Biochemist: The target is a Barstar family protein from a Geminicoccaceae bacterium: MSGWPRVARLDGRQRTKAAVMRKLRRDLRLPRHFGGNLDALFDSLTTDVGGPVRVSWHVTKGAAAGLGDDLAPLRRTMEEAAAERPDLEVAIRG

The starting nanobody, numbered sequentially, is: QVQLVETGGGLVQPGGSLRLSCTASGFDDRGGIWTWYRQAPGKQRELVAVILSRFGITNYTDSVRGRFTISRDNTKNMVYLQMNSLKPEDTAVYYCNVDQEASWGQGTQVTVSS

Modelled complex:
Amino acid sequence: MSGWPRVARLDGRQRTKAAVMRKLRRDLRLPRHFGGNLDALFDSLTTDVGGPVRVSWHVTKGAAAGLGDDLAPLRRTMEEAAAERPDLEVAIRG
Amino acid sequence: QVQLVETGGGLVQPGGSLRLSCTASGFDDRGGIWTWYRQAPGKQRELVAVILSRFGITNYTDSVRGRFTISRDNTKNMVYLQMNSLKPEDTAVYYCNVDQEASWGQGTQVTVSS
Repeated sequence: MSGWPRVARLDGRQRTKAAVMRKLRRDLRLPRHFGGNLDALFDSLTTDVGGPVRVSWHVTKGAAAGLGDDLAPLRRTMEEAAAERPDLEVAIRG
Repeated sequence: QVQLVETGGGLVQPGGSLRLSCTASGFDDRGGIWTWYRQAPGKQRELVAVILSRFGITNYTDSVRGRFTISRDNTKNMVYLQMNSLKPEDTAVYYCNVDQEASWGQGTQVTVSS
């Protein structure tokens, strides 16, 4: 539906980079060719997903531990994408 | 847990106006994506309006565009729906939601009738 928002909710059950990417792909309806890497995520959030987009991420202790060194690049990628378009919000807690 | 409460519904004549309010207790993000839905008897719940609250970006279903205005008070956990030029087909229970929360409020009844 053109112009209707897409919402991705990450609620701590995603404890690996792959799980985060799968949840984002599913919730935002990213295309099948989505590569599941940071460059693909940035491109999808800034170019491929139409309309307003919101990503709400509750980073639990378990998710932070599971993600390890992947957490900061994932966060940074989504925050940088939000800086590129005013109709993308990223809210990361925890 | 987020709890949603809708108010402001009522009985109004065609061409009239109503202002709906939604409070989301337990939602502590100053942003969020807020939506209004409506459900008429025997029909599925349909999207009416949305606001991406940080920059005030809005969208509306075609049947209400130009008549309804969604707005957000970022200093309060409240969202509004100003409904002008109301028509009988706007009769429904109106619900709000934030960030696709699974919980729903009781809604507020809007009835547009002569």

Structural biologist: All structures and outcomes here are computed predictions, not measurements.

Biochemist: Is Ile57 to Val, in the binder's CDR2, a gain-of-affinity mutation?

Structural biologist: Yes, predicted affinity improves, making this the baseline. Isoleucine rests against target Asp87, and valine also meets Pro86. The shorter side chain may let that target loop settle closer.

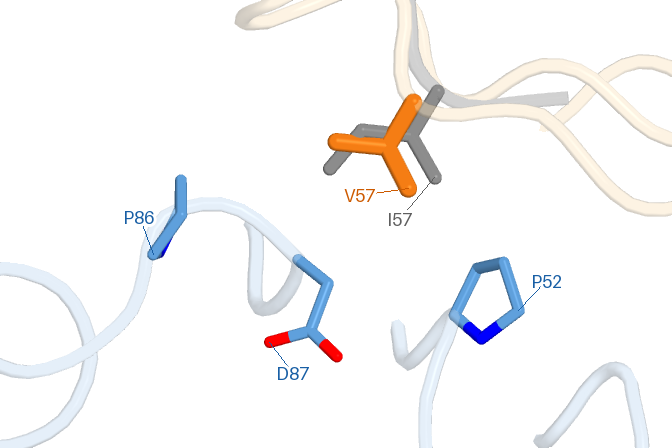
Ile57 to Val near target Pro52, Pro86 and Asp87, with the old side chain gray, the new orange and target residues blue. Throughout, dashed lines are the polar contacts of just the one model drawn; the text follows the consensus of the predictions, so the two can differ.

Biochemist: Would I regret ordering Asp29 to Glu with Ile33 to Leu, in CDR1?

Structural biologist: No, modelled binding improves, and both carry forward. Leu33 keeps isoleucine's contacts with target Pro5, Pro52 and Arg54 and adds Val7. Position 29 loses its salt bridge to target Arg54. Better hydrophobic packing may outweigh that, though neither mutation is tested alone.

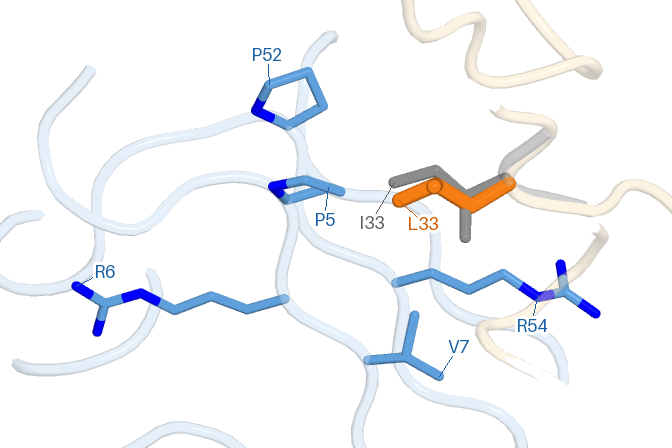
Ile33 to Leu among target Pro5, Val7, Pro52 and Arg54.

Biochemist: What is expected of Phe55 to Asn, in CDR2?

Structural biologist: Binding is likely comparable, so the baseline stays. The ring lies against target Pro86, whereas asparagine hydrogen-bonds to that residue's backbone, apparently an even trade.

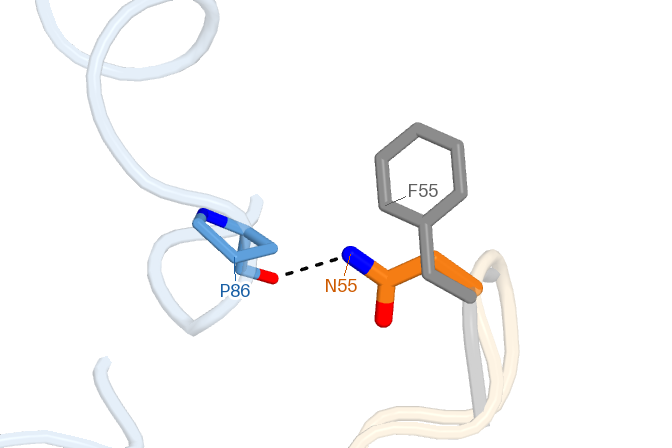
Phe55 to Asn beside target Pro86.

Biochemist: Does Asn59 to Trp, also in CDR2, gain affinity?

Structural biologist: No, predicted affinity is about the same, and Asn59 stays. Asparagine touches target Trp4, while tryptophan meets Met1 and Pro52 instead. The larger ring seems merely to exchange partners.

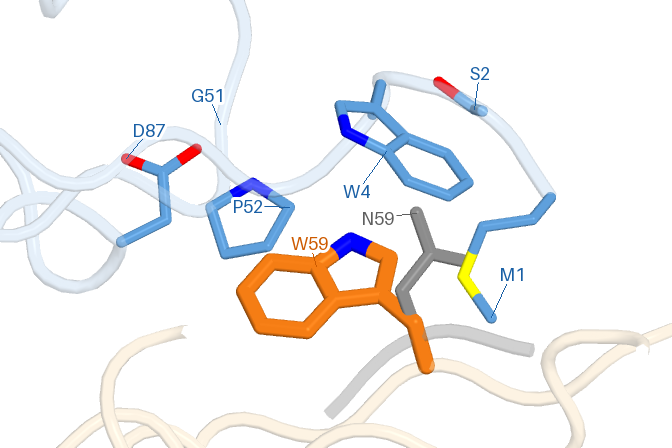
Asn59 to Trp near target Met1, Trp4 and Pro52.

Biochemist: Would I regret Gly32 to Tyr, in CDR1?

Structural biologist: Probably; predicted binding gets far worse. Gly32 makes a backbone hydrogen bond to target Glu89, and with tyrosine the nanobody cannot be placed reliably. The loop may need glycine's small size or its unusual backbone freedom.

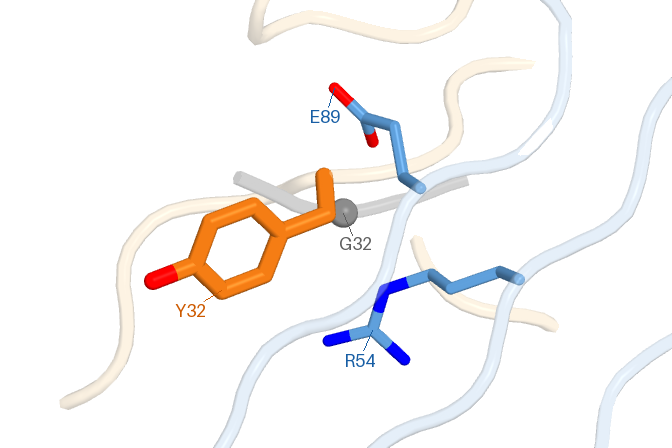
Gly32 to Tyr near target Arg54 and Glu89.

Biochemist: Give me the expected outcome of Phe27 to Glu with Gly32 to Asn, both in CDR1.

Structural biologist: Binding is likely far weaker than the baseline's, and no dependable complex emerges. Phe27 only grazes target Arg54, so I suspect the loss of glycine, although removing the ring could also unsettle the loop.

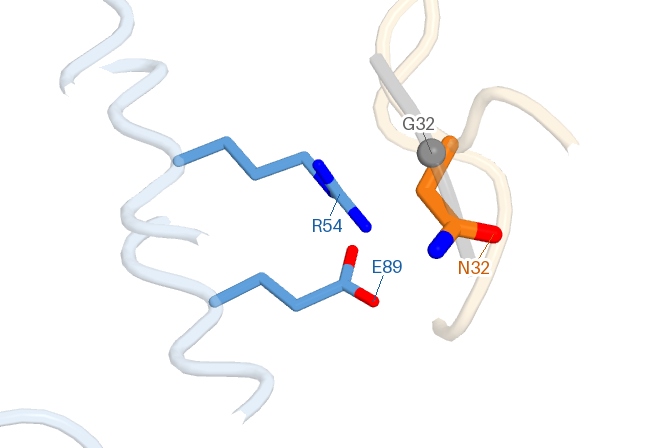
Gly32 to Asn near target Arg54 and Glu89.

Biochemist: Is Gly32 to Glu with Asp99 to Thr, in CDR3, a gain?

Structural biologist: No, predicted affinity falls sharply, and the binding arrangement is uncertain. Asp99 forms a salt bridge with target Arg54 and a backbone hydrogen bond with Arg9. Threonine lacks the charge for that bridge, but replacing Gly32 could explain the drop too.

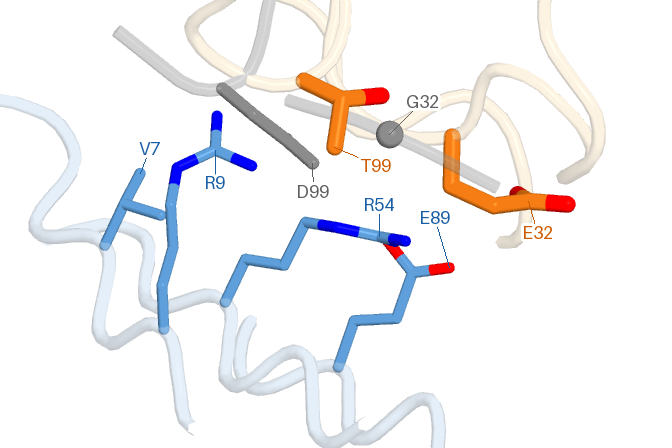
Asp99 to Thr and Gly32 to Glu near target Arg9, Arg54 and Glu89.

Biochemist: Would I regret Gly31 to Tyr, in CDR1, with Phe55 to Asn?

Structural biologist: No, computed binding improves, and both join the baseline. Gly31 hardly reaches the target, whereas Tyr31 makes a backbone hydrogen bond to target Arg54. Asn55 again bonds to target Pro86's backbone, while binder Gly32 and Arg54 lose their backbone bonds to target Glu89. Since Asn55 alone is neutral, tyrosine probably drives the gain.

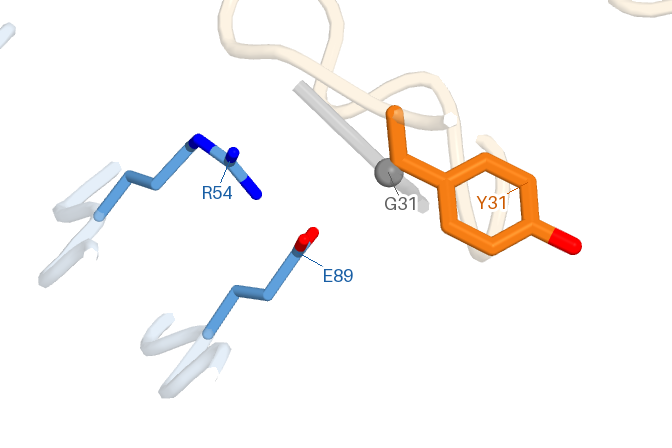
Gly31 to Tyr beside target Arg54 and Glu89.

Biochemist: What is expected of Gly32 to Glu with Leu52 to Phe, in CDR2?

Structural biologist: Binding is likely much impaired, with no trustworthy placement. Leu52 nestles against target Pro52, Asp87 and Glu89, where a ring might crowd. Gly32 now only brushes target Arg54, yet may still shape its loop. Either mutation could be responsible.

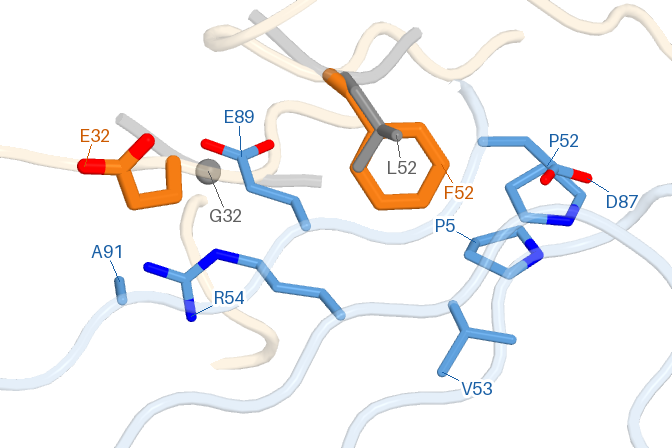
Leu52 to Phe and Gly32 to Glu near target Pro52, Arg54, Asp87 and Glu89.

Biochemist: Does Tyr31 to Gln with Gln100 to Glu, in CDR3, raise affinity?

Structural biologist: No, modelled affinity drops steeply. Gln31 loses the backbone bond to target Arg54. Glu100 still touches target Val7 but loses glutamine's hydrogen bond to Pro5's backbone, plausibly because a carboxylate cannot donate to a carbonyl. Binder Glu29 also loses a hydrogen bond to target Ser56.

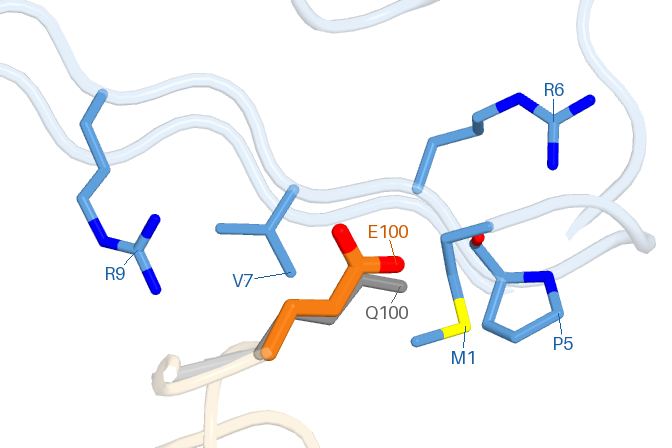
Gln100 to Glu near target Pro5, Arg6 and Val7.

Biochemist: Would I regret Tyr31 to Trp with Gly32 to Leu?

Structural biologist: Probably; predicted binding gets worse. Trp31 preserves the backbone bond to target Arg54, and Leu32, like glycine, scarcely touches that residue. However, neighbouring Leu33 loses contact with target Val53, suggesting that the added bulk shifts CDR1.

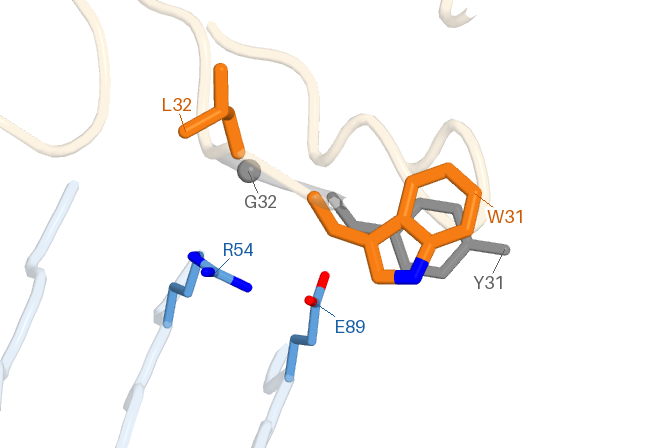
Tyr31 to Trp and Gly32 to Leu beside target Arg54 and Glu89.

Biochemist: How should Asn55 to Tyr with Gln100 to Gly compare with the baseline?

Structural biologist: Binding is likely far weaker. Tyr55 gives up the bond to target Pro86's backbone, and Gly100 loses both the Pro5 bond and the packing against Val7. Binder Arg54 regains its backbone bond to target Glu89, evidently without compensating. Position 55 tolerates phenylalanine earlier, so I suspect the missing side chain at 100.

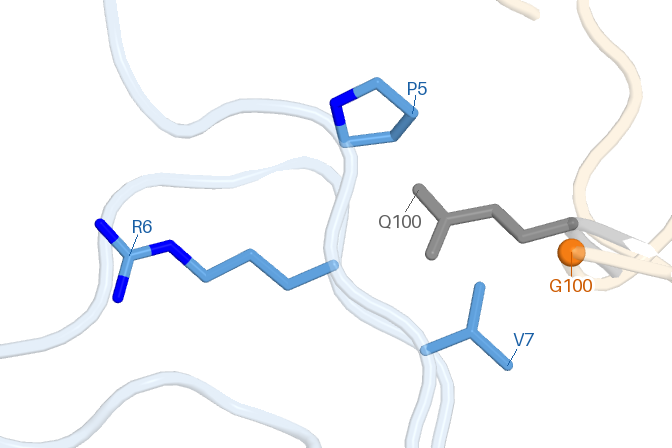
Gln100 to Gly near target Pro5, Arg6 and Val7.

Biochemist: Is Val50 to Gly, in CDR2, with Gln100 to Leu a gain?

Structural biologist: Yes, predicted affinity improves, and both enter the baseline. Leu100 trades glutamine's hydrogen bond for packing along target Pro5, Arg6 and Val7. Gly50 largely gives up valine's contacts with target Trp4, Pro5 and Pro52, while binder Asn59 gains a bond to target Gly51's backbone. Leucine plausibly suits the nonpolar surface there, but the credit cannot be divided.

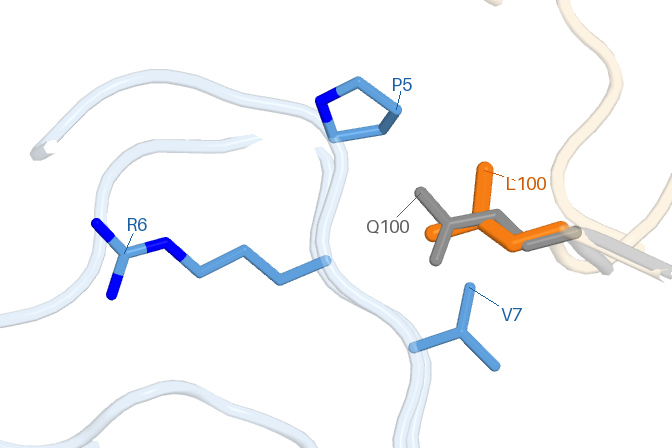
Gln100 to Leu along target Pro5, Arg6 and Val7.

Biochemist: Would I regret Tyr31 to Ile with Asp99 to Tyr?

Structural biologist: Probably; computed binding is far worse, and the complex cannot be modelled with confidence. Both original residues engage target Arg54, Tyr31 through a backbone bond and Asp99 through a salt bridge. Removing that negative charge beside an arginine-rich surface may be costly, though Ile31 could contribute.

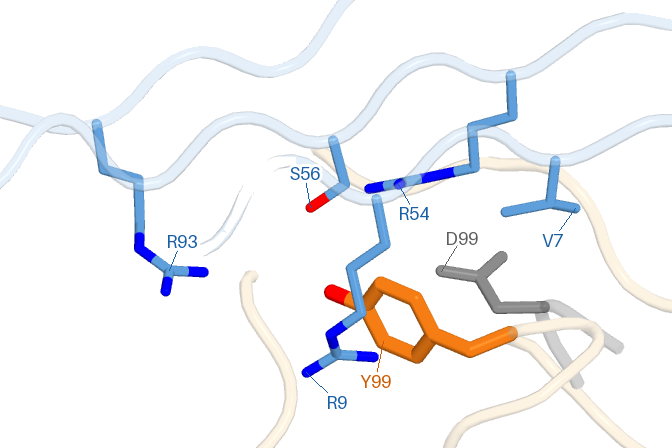
Asp99 to Tyr near target Val7, Arg9 and Arg54.

Biochemist: What is expected of Gly32 to Ile alone?

Structural biologist: Binding is likely much impaired, again without a reliable placement. Glycine's faint contact with target Arg54 cannot explain that. As with tyrosine, the single mutation suggests a need for tight space or a particular backbone shape.

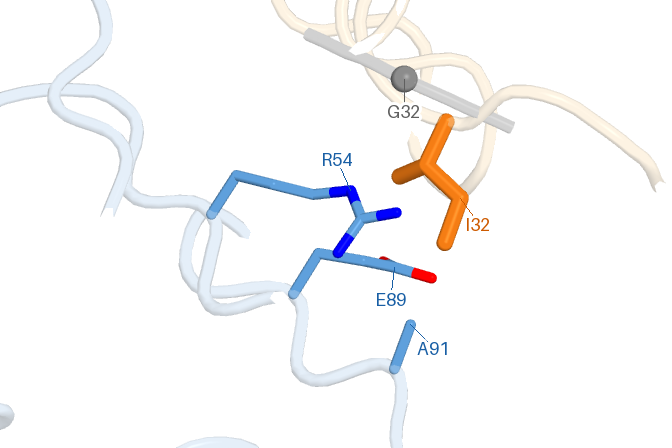
Gly32 to Ile near target Arg54, Glu89 and Ala91.

Biochemist: Does Tyr31 to Arg with Leu100 to Ile gain affinity?

Structural biologist: No, predicted affinity is far lower. Arg31 loses the backbone bond to target Arg54, a like charge that may repel it. Ile100 keeps target Pro5 and Val7 but misses Arg6. Binder Glu29 also loses its salt bridge to target Arg54 and its bond to Ser56, and binder Leu33 leaves target Val53, so CDR1 seems broadly disturbed.

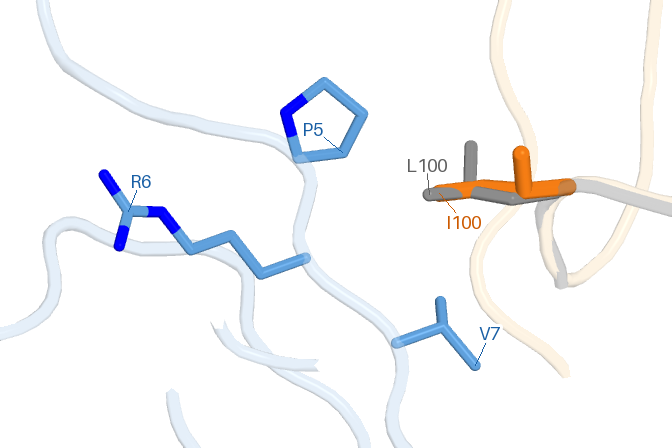
Leu100 to Ile along target Pro5, Arg6 and Val7.

Biochemist: Would I regret Gly32 to Arg with Leu100 to Thr?

Structural biologist: Probably; modelled binding gets far worse. Arg32 adds no real contact, and the shorter Thr100 misses target Arg6. Binder Glu29 picks up target Arg93, but Leu33 and Asp99 lose their packing against target Val53 and Arg54, respectively. Losing glycine could suffice, so threonine's share is unclear.

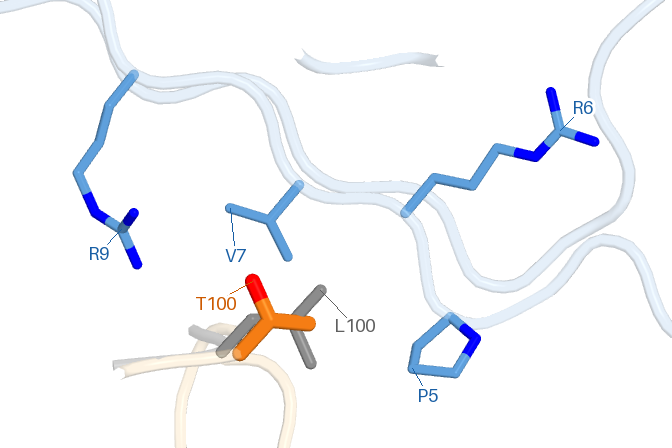
Leu100 to Thr near target Pro5, Arg6 and Val7.

Biochemist: Give me the expected outcome of Asp28 to Glu, in CDR1, with the binder's Arg54 to Asp, in CDR2.

Structural biologist: Binding is likely weaker. Asp28 forms a salt bridge with target Arg93, which the longer glutamate does not hold. Binder Arg54 lies against target Glu89, so aspartate puts negative charges close together. Both changes plausibly cost electrostatic attraction.

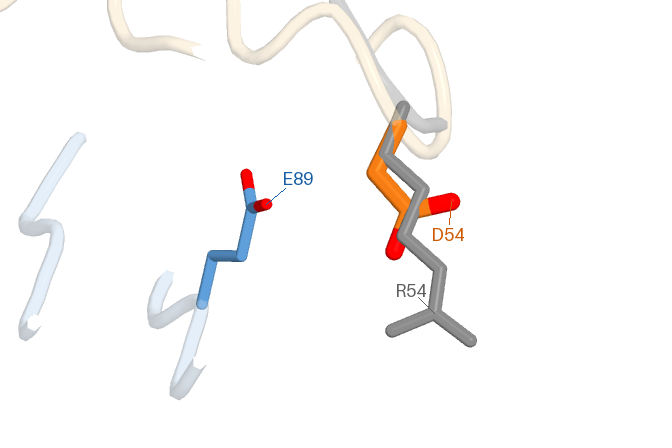
Binder Arg54 to Asp beside target Glu89.

Biochemist: Is Leu33 to Ile with Asn59 to Pro a gain?

Structural biologist: No, predicted affinity falls greatly. Ile33 keeps target Pro5, Pro52 and Arg54 but loses Val7 and Val53. Pro59 still touches target Trp4 and Pro52 but cannot donate the hydrogen bond to Gly51's backbone. Binder Leu100 also slips off target Arg6. Poorer packing and a backbone constrained by proline could both matter.

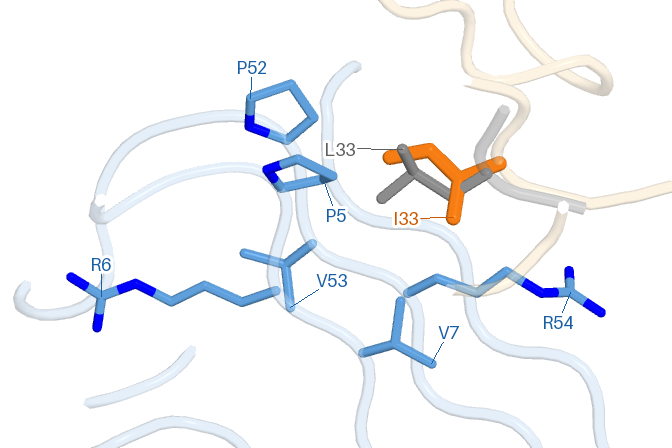
Leu33 to Ile among target Pro5, Val7, Pro52, Val53 and Arg54.

Biochemist: Which design comes out best overall?

Structural biologist: The baseline carrying Glu29, Tyr31, Leu33, Gly50, Asn55, Val57 and Leu100. It is predicted to bind far better than the starting nanobody, with a confidently modelled interface.

Its sequence is: QVQLVETGGGLVQPGGSLRLSCTASGFDERYGLWTWYRQAPGKQRELVAGILSRNGVTNYTDSVRGRFTISRDNTKNMVYLQMNSLKPEDTAVYYCNVDLEASWGQGTQVTVSS

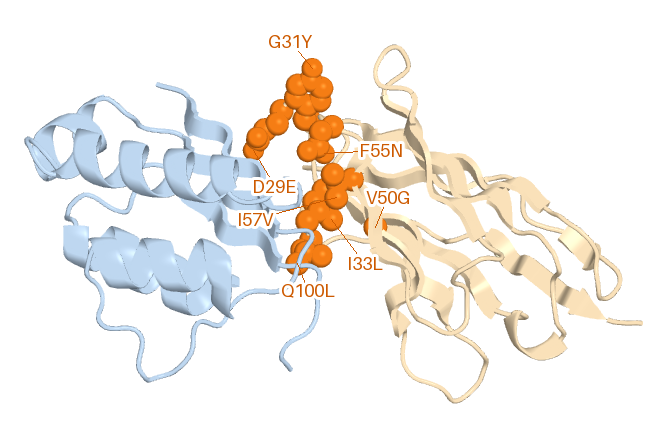
The final complex, target pale blue and binder pale orange, with side chains that differ from the start as orange spheres.

Biochemist: What does this target want from a binder?

Structural biologist: The predictions favor hydrophobic packing flanked by complementary charges. Binder Leu33 covers target Pro5, Val7, Pro52, Val53 and Arg54, while Leu100 follows Pro5 through Val7. Framework Leu47 meets target Trp4 and Pro5, and aliphatic Leu52 and Val57 cover the region from Pro86 to Glu89.

The target's arginines appear to want acids: binder Asp28 for Arg93, and Glu29 and Asp99 for Arg54. Tyrosine is favored at binder position 31, and binder Arg54 suits target Glu89. Positions 55 and 59 are more forgiving, each accepting asparagine or an aromatic residue.

Above all, the predictions favor keeping Gly32, since every mutant replacing it fares worse. They also argue against removing Asp99's charge, placing an acid beside target Glu89, or putting small, acidic or beta-branched residues at binder position 100, though those warnings rest on paired mutations.